The target was Stage V sporulation protein S.

Target sequence: MAEIFKVSTKSRPNLVAGAIAGVLRESGLVRIQVIGAGALNQAIKAIAIARGFVAPSGINLICIPSFKDIMINGEERTAILLTVKDYSKVLV

Starting minibinder sequence: SEADEEEDRLLKEVVEEAVKSGDLREGLRKAKRVVREYFGPDVSSLMIRGLFMFMIRRYREENQ

The two are predicted to dock like this:
Amino acid sequence: MAEIFKVSTKSRPNLVAGAIAGVLRESGLVRIQVIGAGALNQAIKAIAIARGFVAPSGINLICIPSFKDIMINGEERTAILLTVKDYSKVLV
Amino acid sequence: SEADEEEDRLLKEVVEEAVKSGDLREGLRKAKRVVREYFGPDVSSLMIRGLFMFMIRRYREENQ
């Protein structure tokens, strides 16, 4: 089971994008967890940048959003889970 | 920002040192320290490894 990248409002999109690119080359799958609009913005920017990083390698990035319930300090919160995959590996 | 620029400089130094020495394990340890200092302790090891290996690849491409 792949670890989840937690992205926040303070995350740097260029660095997150590099991390996404590195993991995709190894495993073809990255999961990103965000809570709130600011974090989502940084994650989407990172995904857009990562798409440019991996395109020369023939990786065509797709993103599948879903909801995920998590516990923070004993309280349930709803996060968005962004599943990032190599589209080439999804189509057979 | 100045903090962003400093982090970039430190990561570039860590990557350069790792490539030149061939000691990627030590390079990764240093990268983890830098990233966690600037992003906090909750950044996953997988994310840091992904970033480190991405930067290693990019450094080699630009300098070889």

Binding was never measured, and all structures and outcomes described here are computed predictions.

## Round 1: M47Q

M47, in the binder's third helix, lay against target F5, V16 and A19. M47Q exchanged it for a polar side chain of similar length. The edited binder was predicted to bind more strongly than the starting design, and it became the working design.

Q47 kept the contact with target F5 and gave up V16 and A19. An amide may suit this spot beside the target's N-terminal loop, but the contacts alone did not explain the gain.

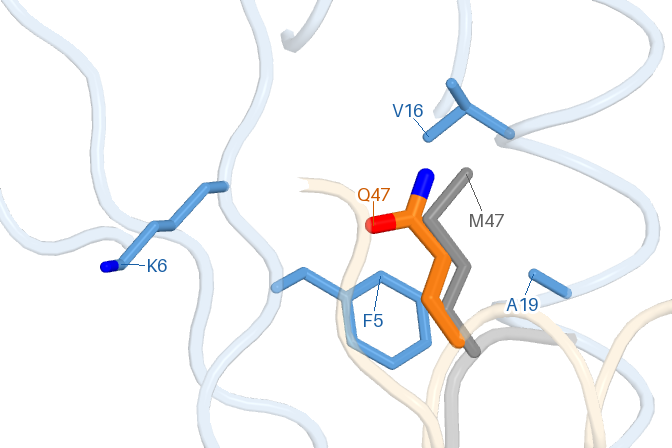
M47Q is shown with the old side chain in gray, the new one in orange, and target F5, K6, V16 and A19 in blue. Dashes in these pictures mark polar contacts in a single prediction; a bond that most other predictions lack is treated as absent in the text.

## Round 2: S45T

S45T added a methyl group to a third-helix residue that only grazed target E3. Predicted binding after the edit was essentially unchanged, and the working design kept S45.

T45 made the same glancing contact, so the extra methyl probably had little to engage.

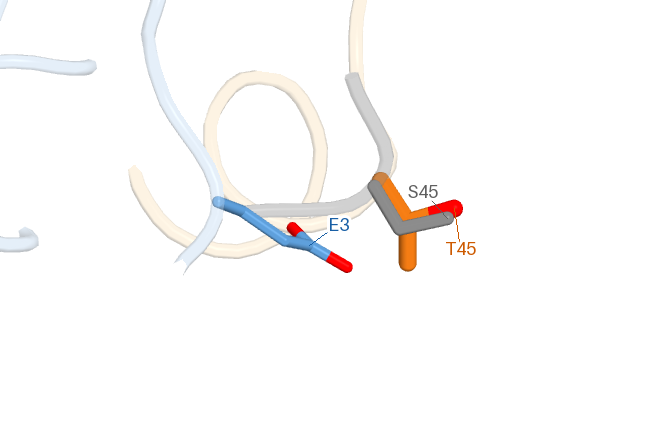
S45T is shown beside target E3.

## Round 3: L51M

L51, in the binder's third helix, rested on L15, G18 and A19 of a target helix. L51M replaced its branched side chain with a straight, more flexible one. The variant was predicted to lower affinity and was set aside.

M51 still reached target L15 and A19 but lost G18, and a new contact between binder L11 and target L15 did not compensate. Leucine's branched tip likely fitted the shallow surface over the glycine better.

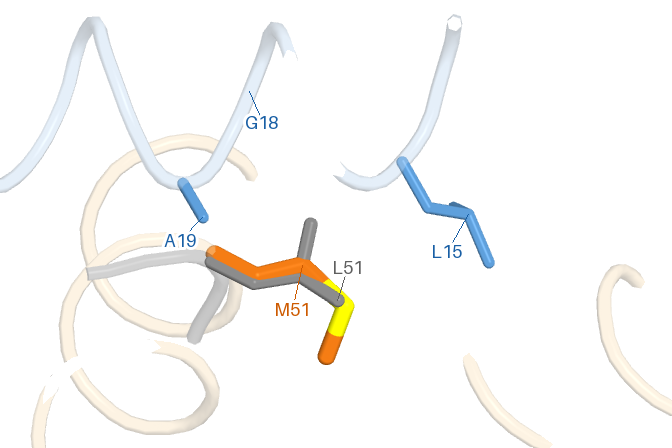
L51M is shown with target L15, G18 and A19.

## Round 4: D8K

D8, in the binder's first helix, formed a salt bridge with R12 in a target loop. D8K reversed its charge. The substitution sharply reduced predicted affinity, and D8 stayed.

K8 found no lasting partner, and the backbone of binder D4 lost its hydrogen bond to target R12, although binder Q47 gained one to the backbone of target K6. The missing salt bridge was the likely cause, perhaps compounded by a positive charge near the arginine.

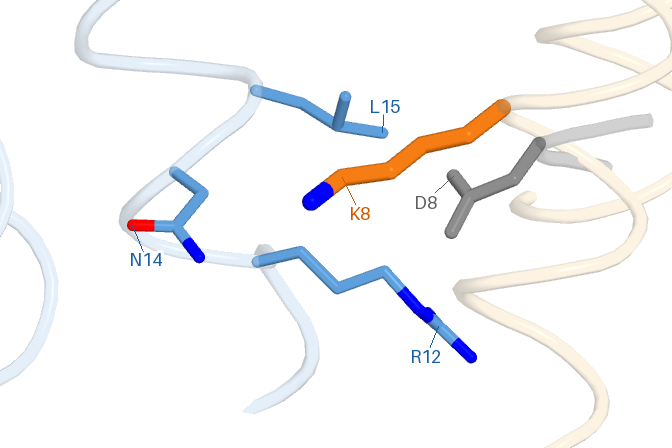
D8K is shown near target R12, N14 and L15.

## Round 5: L46P

L46, early in the binder's third helix, nestled against target E3, F5 and V23, and its backbone formed a hydrogen bond to E3. With L46P, the binder was expected to bind more weakly than the working design, so the edit was dropped.

P46 touched only target E3, without the hydrogen bond. Proline has no backbone NH to donate, and its compact ring probably could not reach the hydrophobic patch formed by target F5 and V23.

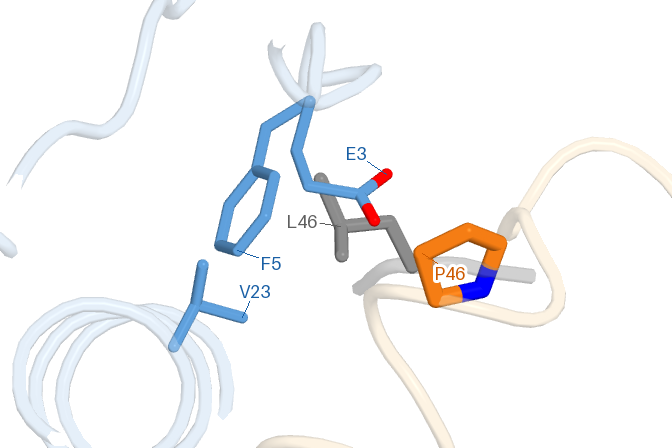
L46P is shown with target E3, F5 and V23.

## Round 6: F54L

F54, in the binder's third helix, covered target G18, A21 and F53. F54L kept the position hydrophobic but removed the ring. Modelled binding after the edit fell steeply, and F54 was retained.

The prediction could not place this variant on the target reliably, leaving no new contacts to interpret. Leucine may have been too small to cover the surface exposed by the target's glycine and alanine.

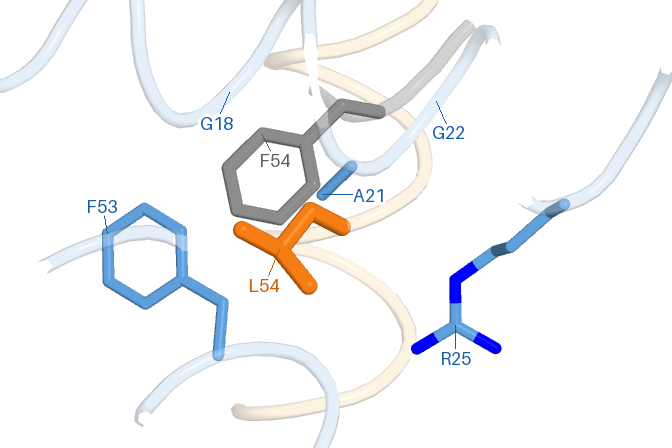
F54L is shown with target G18, A21, G22, R25 and F53.

## Round 7: F39W

F39, in the binder's second helix, leaned on target R12 in the working design. F39W enlarged its aromatic side chain. The variant was predicted to preserve affinity and was not carried forward.

W39 contacted target L15 and V16 in place of R12. One bulky ring seemed to serve about as well as another, despite the change of partners.

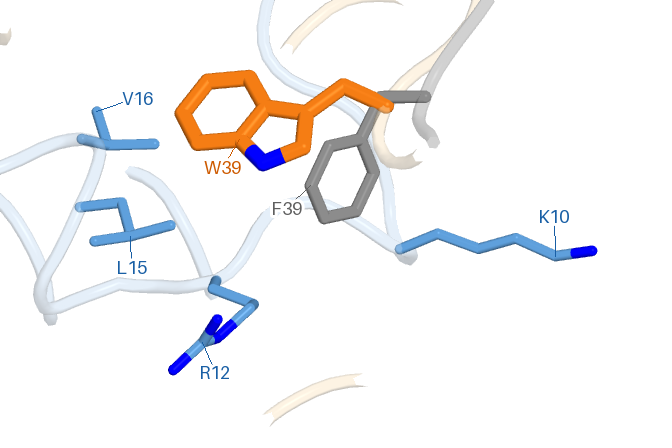
F39W is shown among target K10, R12, L15 and V16.

## Round 8: G50M

G50, in the binder's third helix, lay in faint contact with target G18, A19, G22 and V23. G50M put a long side chain where there had been none. The substitution reduced computed affinity, and G50 stayed.

M50 pressed against target A19, G22, V23 and E26, and binder L11 reached target L15. However, binder L46 lost its hydrogen bond to target E3 and its contact with V23. Glycine probably let the helices sit close together, whereas methionine made its contacts at a neighbour's expense.

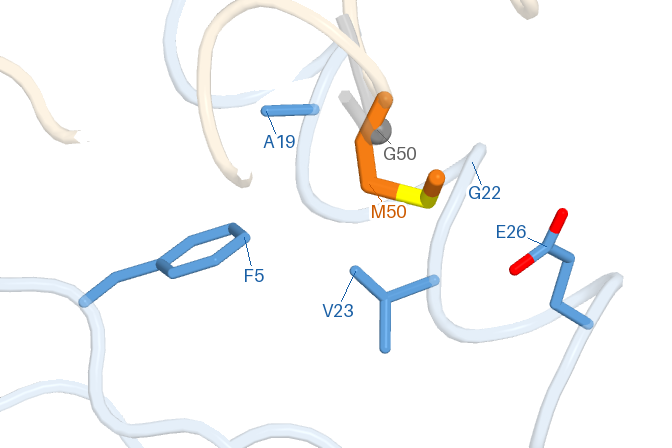
G50M is shown with target F5, A19, G22, V23 and E26.

## Round 9: R49V

R49, in the binder's third helix, formed a salt bridge with target E26. R49V made the side chain short and uncharged. This binder was predicted to bind about as strongly as the working design, which kept R49.

V49 had no consistent contact with the target, while binder Q47 gained a hydrogen bond to the backbone of target K6. Either the salt bridge contributed little, as is common for ion pairs exposed to water, or the new bond offset its loss.

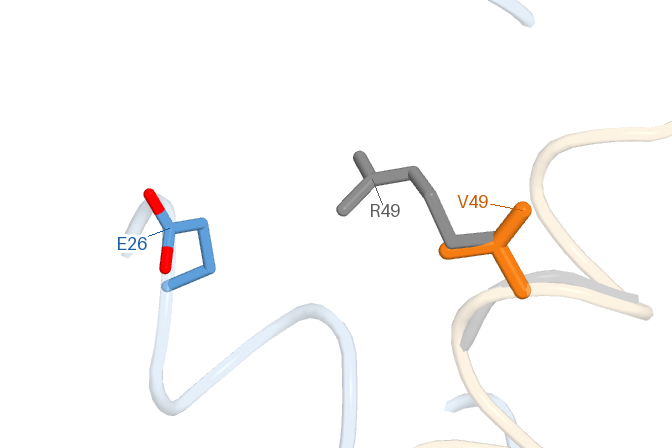
R49V is shown beside target E26.

## Round 10: L46K

L46K introduced a positive charge where the binder's leucine met target E3, F5 and V23. Predicted binding after the edit was weaker, and the working design was left as it was.

K46 stayed against target E3 and V23 but lost F5 and the backbone hydrogen bond to E3. Binder S44 gained a hydrogen bond to target E3, and binder L11 touched target L15. The losses shared with proline, the F5 contact and the backbone bond, appeared to outweigh these additions.

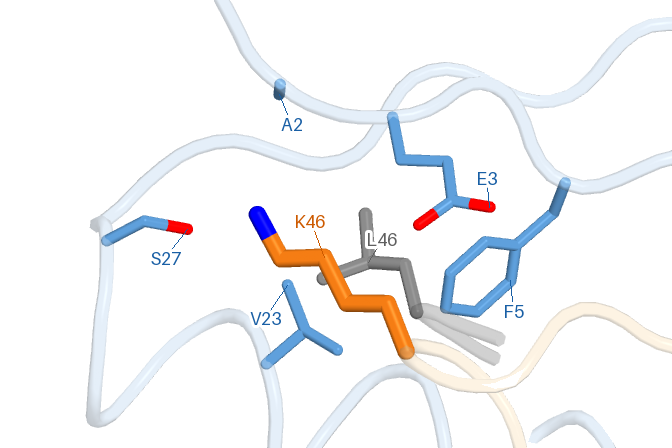
L46K is shown with target A2, E3, F5, V23 and S27.

## Round 11: F54Q

F54Q put a polar amide in place of the binder ring that lay over target G18, A21 and F53. The variant was predicted to lower affinity greatly and was discarded.

Q54 still touched target G18 and A21 and formed a hydrogen bond with R25, but it no longer reached F53. Binder Q47 also bonded to the backbone of target K6. Together with F54L, this suggested a need for a broad aromatic face that added hydrogen bonds could not meet.

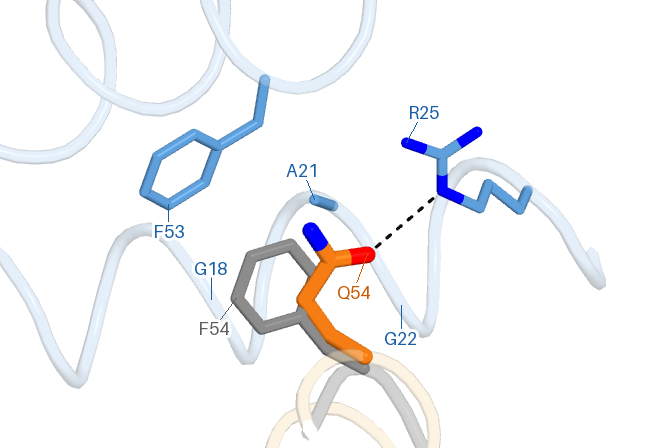
F54Q is shown against target G18, A21, G22, R25 and F53.

## Round 12: D8Q

D8Q replaced the first-helix aspartate that paired with target R12 by a longer, neutral side chain. The substitution greatly reduced expected affinity, and D8 was kept.

Q8 made no stable contact with the target. Because a neutral residue was also very costly, repulsion was unlikely to be the whole explanation for D8K. The common loss was the salt bridge.

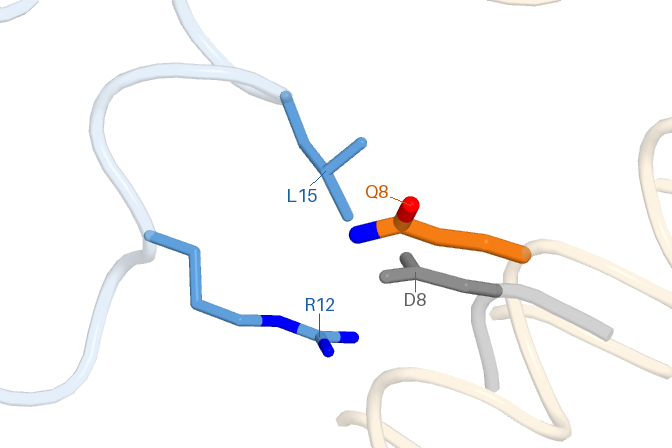
D8Q is shown near target R12 and L15.

## Round 13: D8W

D8W placed a large aromatic group at the same binder position, again removing an acidic partner of target R12. This binder was modelled as binding far more weakly than the working design and was not kept.

W8 settled against target N14 and L15, while the salt bridge and the backbone hydrogen bond from binder D4 to target R12 disappeared. Unlike lysine and glutamine, tryptophan did find the target, but its packing apparently could not replace the charge pair.

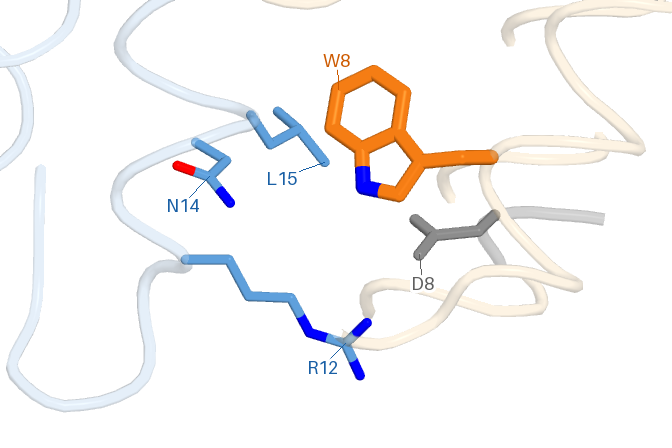
D8W is shown with target R12, N14 and L15.

## Round 14: L46R

L46R brought a long, basic side chain to the binder position that sat against target E3, F5 and V23. Computed binding after the edit declined, and L46 remained.

Like lysine, R46 kept contact with target E3 and V23 but lost F5 and the backbone hydrogen bond. Neither basic residue formed a salt bridge with E3, which suggested that hydrophobic fit mattered more here than the nearby negative charge.

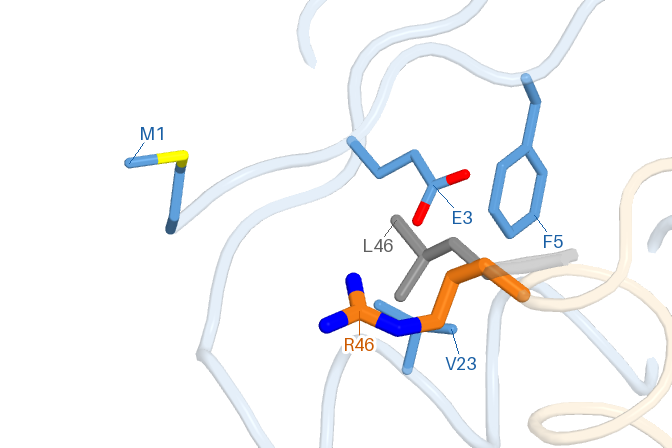
L46R is shown with target M1, E3, F5 and V23.

## Round 15: F54I

F54I exchanged the binder ring on target G18, A21 and F53 for a smaller, beta-branched side chain. The variant was predicted to have much lower affinity and was set aside.

As with leucine, no dependable bound arrangement emerged. The leucine, glutamine and isoleucine results together implied that the site needed the reach and flat shape of the ring, beyond simple hydrophobicity.

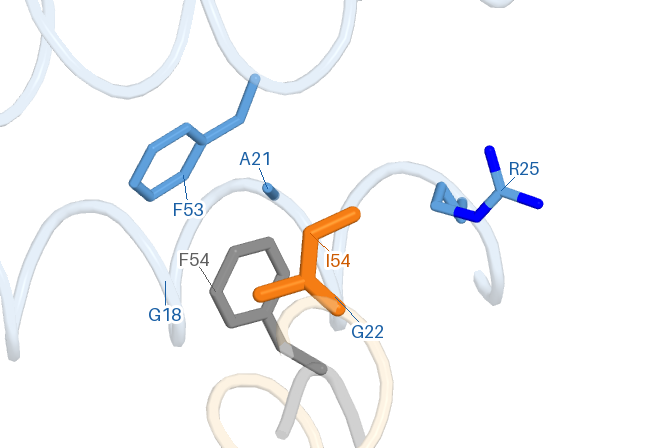
F54I is shown with target G18, A21, G22, R25 and F53.

## Round 16: D4E

D4, in the binder's first helix, lay against target R12 and held it through a salt bridge and a backbone hydrogen bond. D4E lengthened the side chain by one carbon. The substitution was about neutral for predicted affinity, and the working design kept D4.

E4 retained the packing and the hydrogen bond but not the salt bridge. That particular ion pair therefore seemed less important than the one made by binder D8.

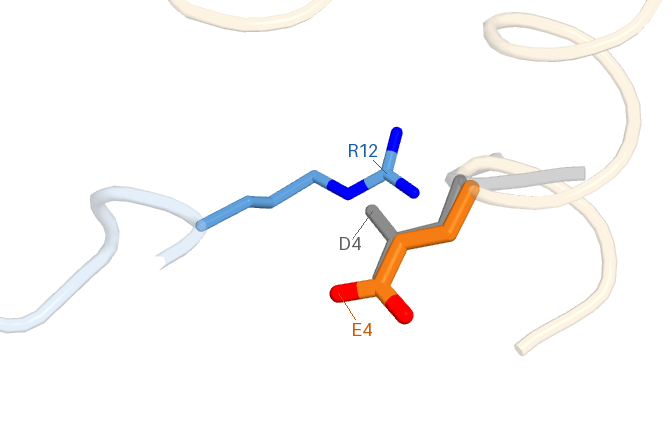
D4E is shown beside target R12.

## Round 17: E7Y

E7, also in the binder's first helix, made its own salt bridge with target R12. E7Y replaced the acid with a neutral aromatic side chain. Predicted binding after the edit was much weaker, and E7 stayed.

Y7 lay against target L15 instead, and binder D4 lost its hydrogen bond, packing and salt bridge with target R12. The edit probably unsettled the wider acidic cluster, although the effects of lost charge and added bulk could not be separated.

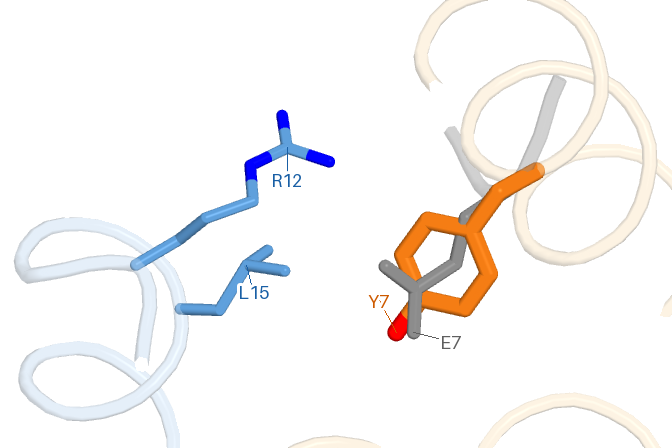
E7Y is shown with target R12 and L15.

## Round 18: S44A

S44, in the loop before the binder's third helix, brushed target E3, I4 and F5. S44A removed its hydroxyl group. The variant was expected to leave affinity about the same and was not adopted.

A44 remained in light contact with target E3 and I4. The hydroxyl appeared to contribute little in this working design.

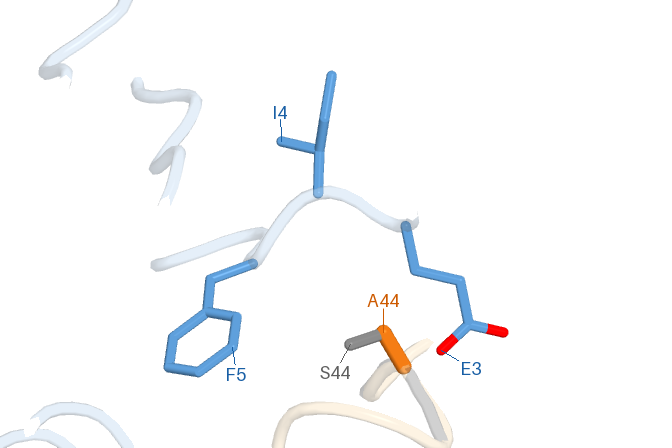
S44A is shown near target E3, I4 and F5.

## Round 19: F39T

F39T put a small polar side chain in place of the second-helix ring that leaned on target R12. The substitution greatly enhanced predicted affinity and joined M47Q in the working design.

T39 only skimmed target K10 and S11, so its own contacts did not account for the gain. Tryptophan had also given up the R12 contact, without benefit, which pointed to size or polarity. A smaller residue may have left the target loop more room to settle against the binder's acidic first helix.

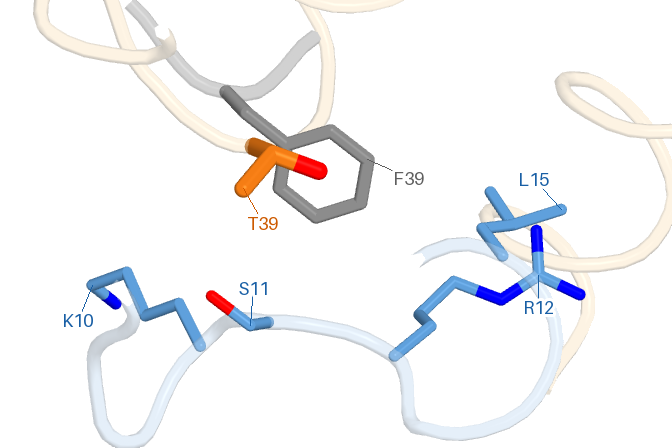
F39T is shown with target K10, S11, R12 and L15.

## The best design and what the target favored

The highest-ranked design in the series was M47Q+F39T. It was predicted to bind far more strongly than the starting design, and its interface was modelled with confidence.

Final sequence: SEADEEEDRLLKEVVEEAVKSGDLREGLRKAKRVVREYTGPDVSSLQIRGLFMFMIRRYREENQ

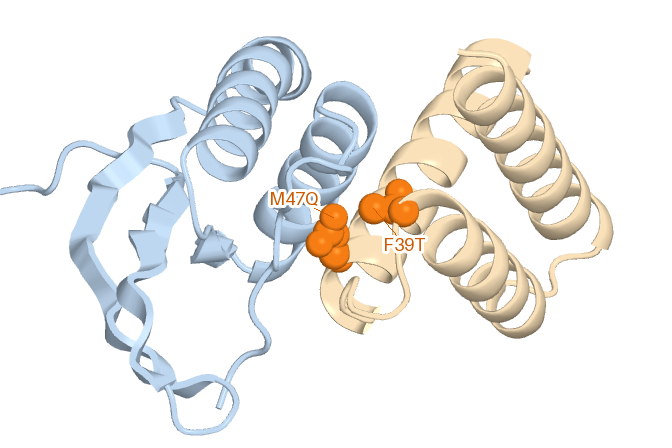
The final complex is shown with the target in pale blue, the binder in pale orange, and the side chains changed by M47Q+F39T as orange spheres.

The predictions favored two main anchors. One was the acidic cluster of binder D4, E7 and D8 around target R12. Basic, neutral polar and aromatic replacements of D8 were all very costly, as was tyrosine in place of E7, while position 4 accepted either acid. The other was the aromatic ring of binder F54 over target G18, A21 and F53, for which neither aliphatic side chains nor glutamine could stand in.

Along the rest of the binder's third helix, the predictions favored a close fit: leucine at 46 against target F5 and V23, glycine at 50 where the helices approached each other, and leucine at 51 over target L15, G18 and A19. They also preferred glutamine to methionine at binder position 47, and a small polar threonine to a large ring at 39. Binder positions 44, 45 and 49 each tolerated the one edit tried there.

The changes to avoid, by these predictions, were removing the acids at binder positions 7 and 8, losing the ring at 54, placing proline or a positive charge at 46, and putting methionine at 50 or 51. Extra contact was a poor guide to improvement, since several weaker variants gained new partners and both retained edits left the edited residue touching the target less.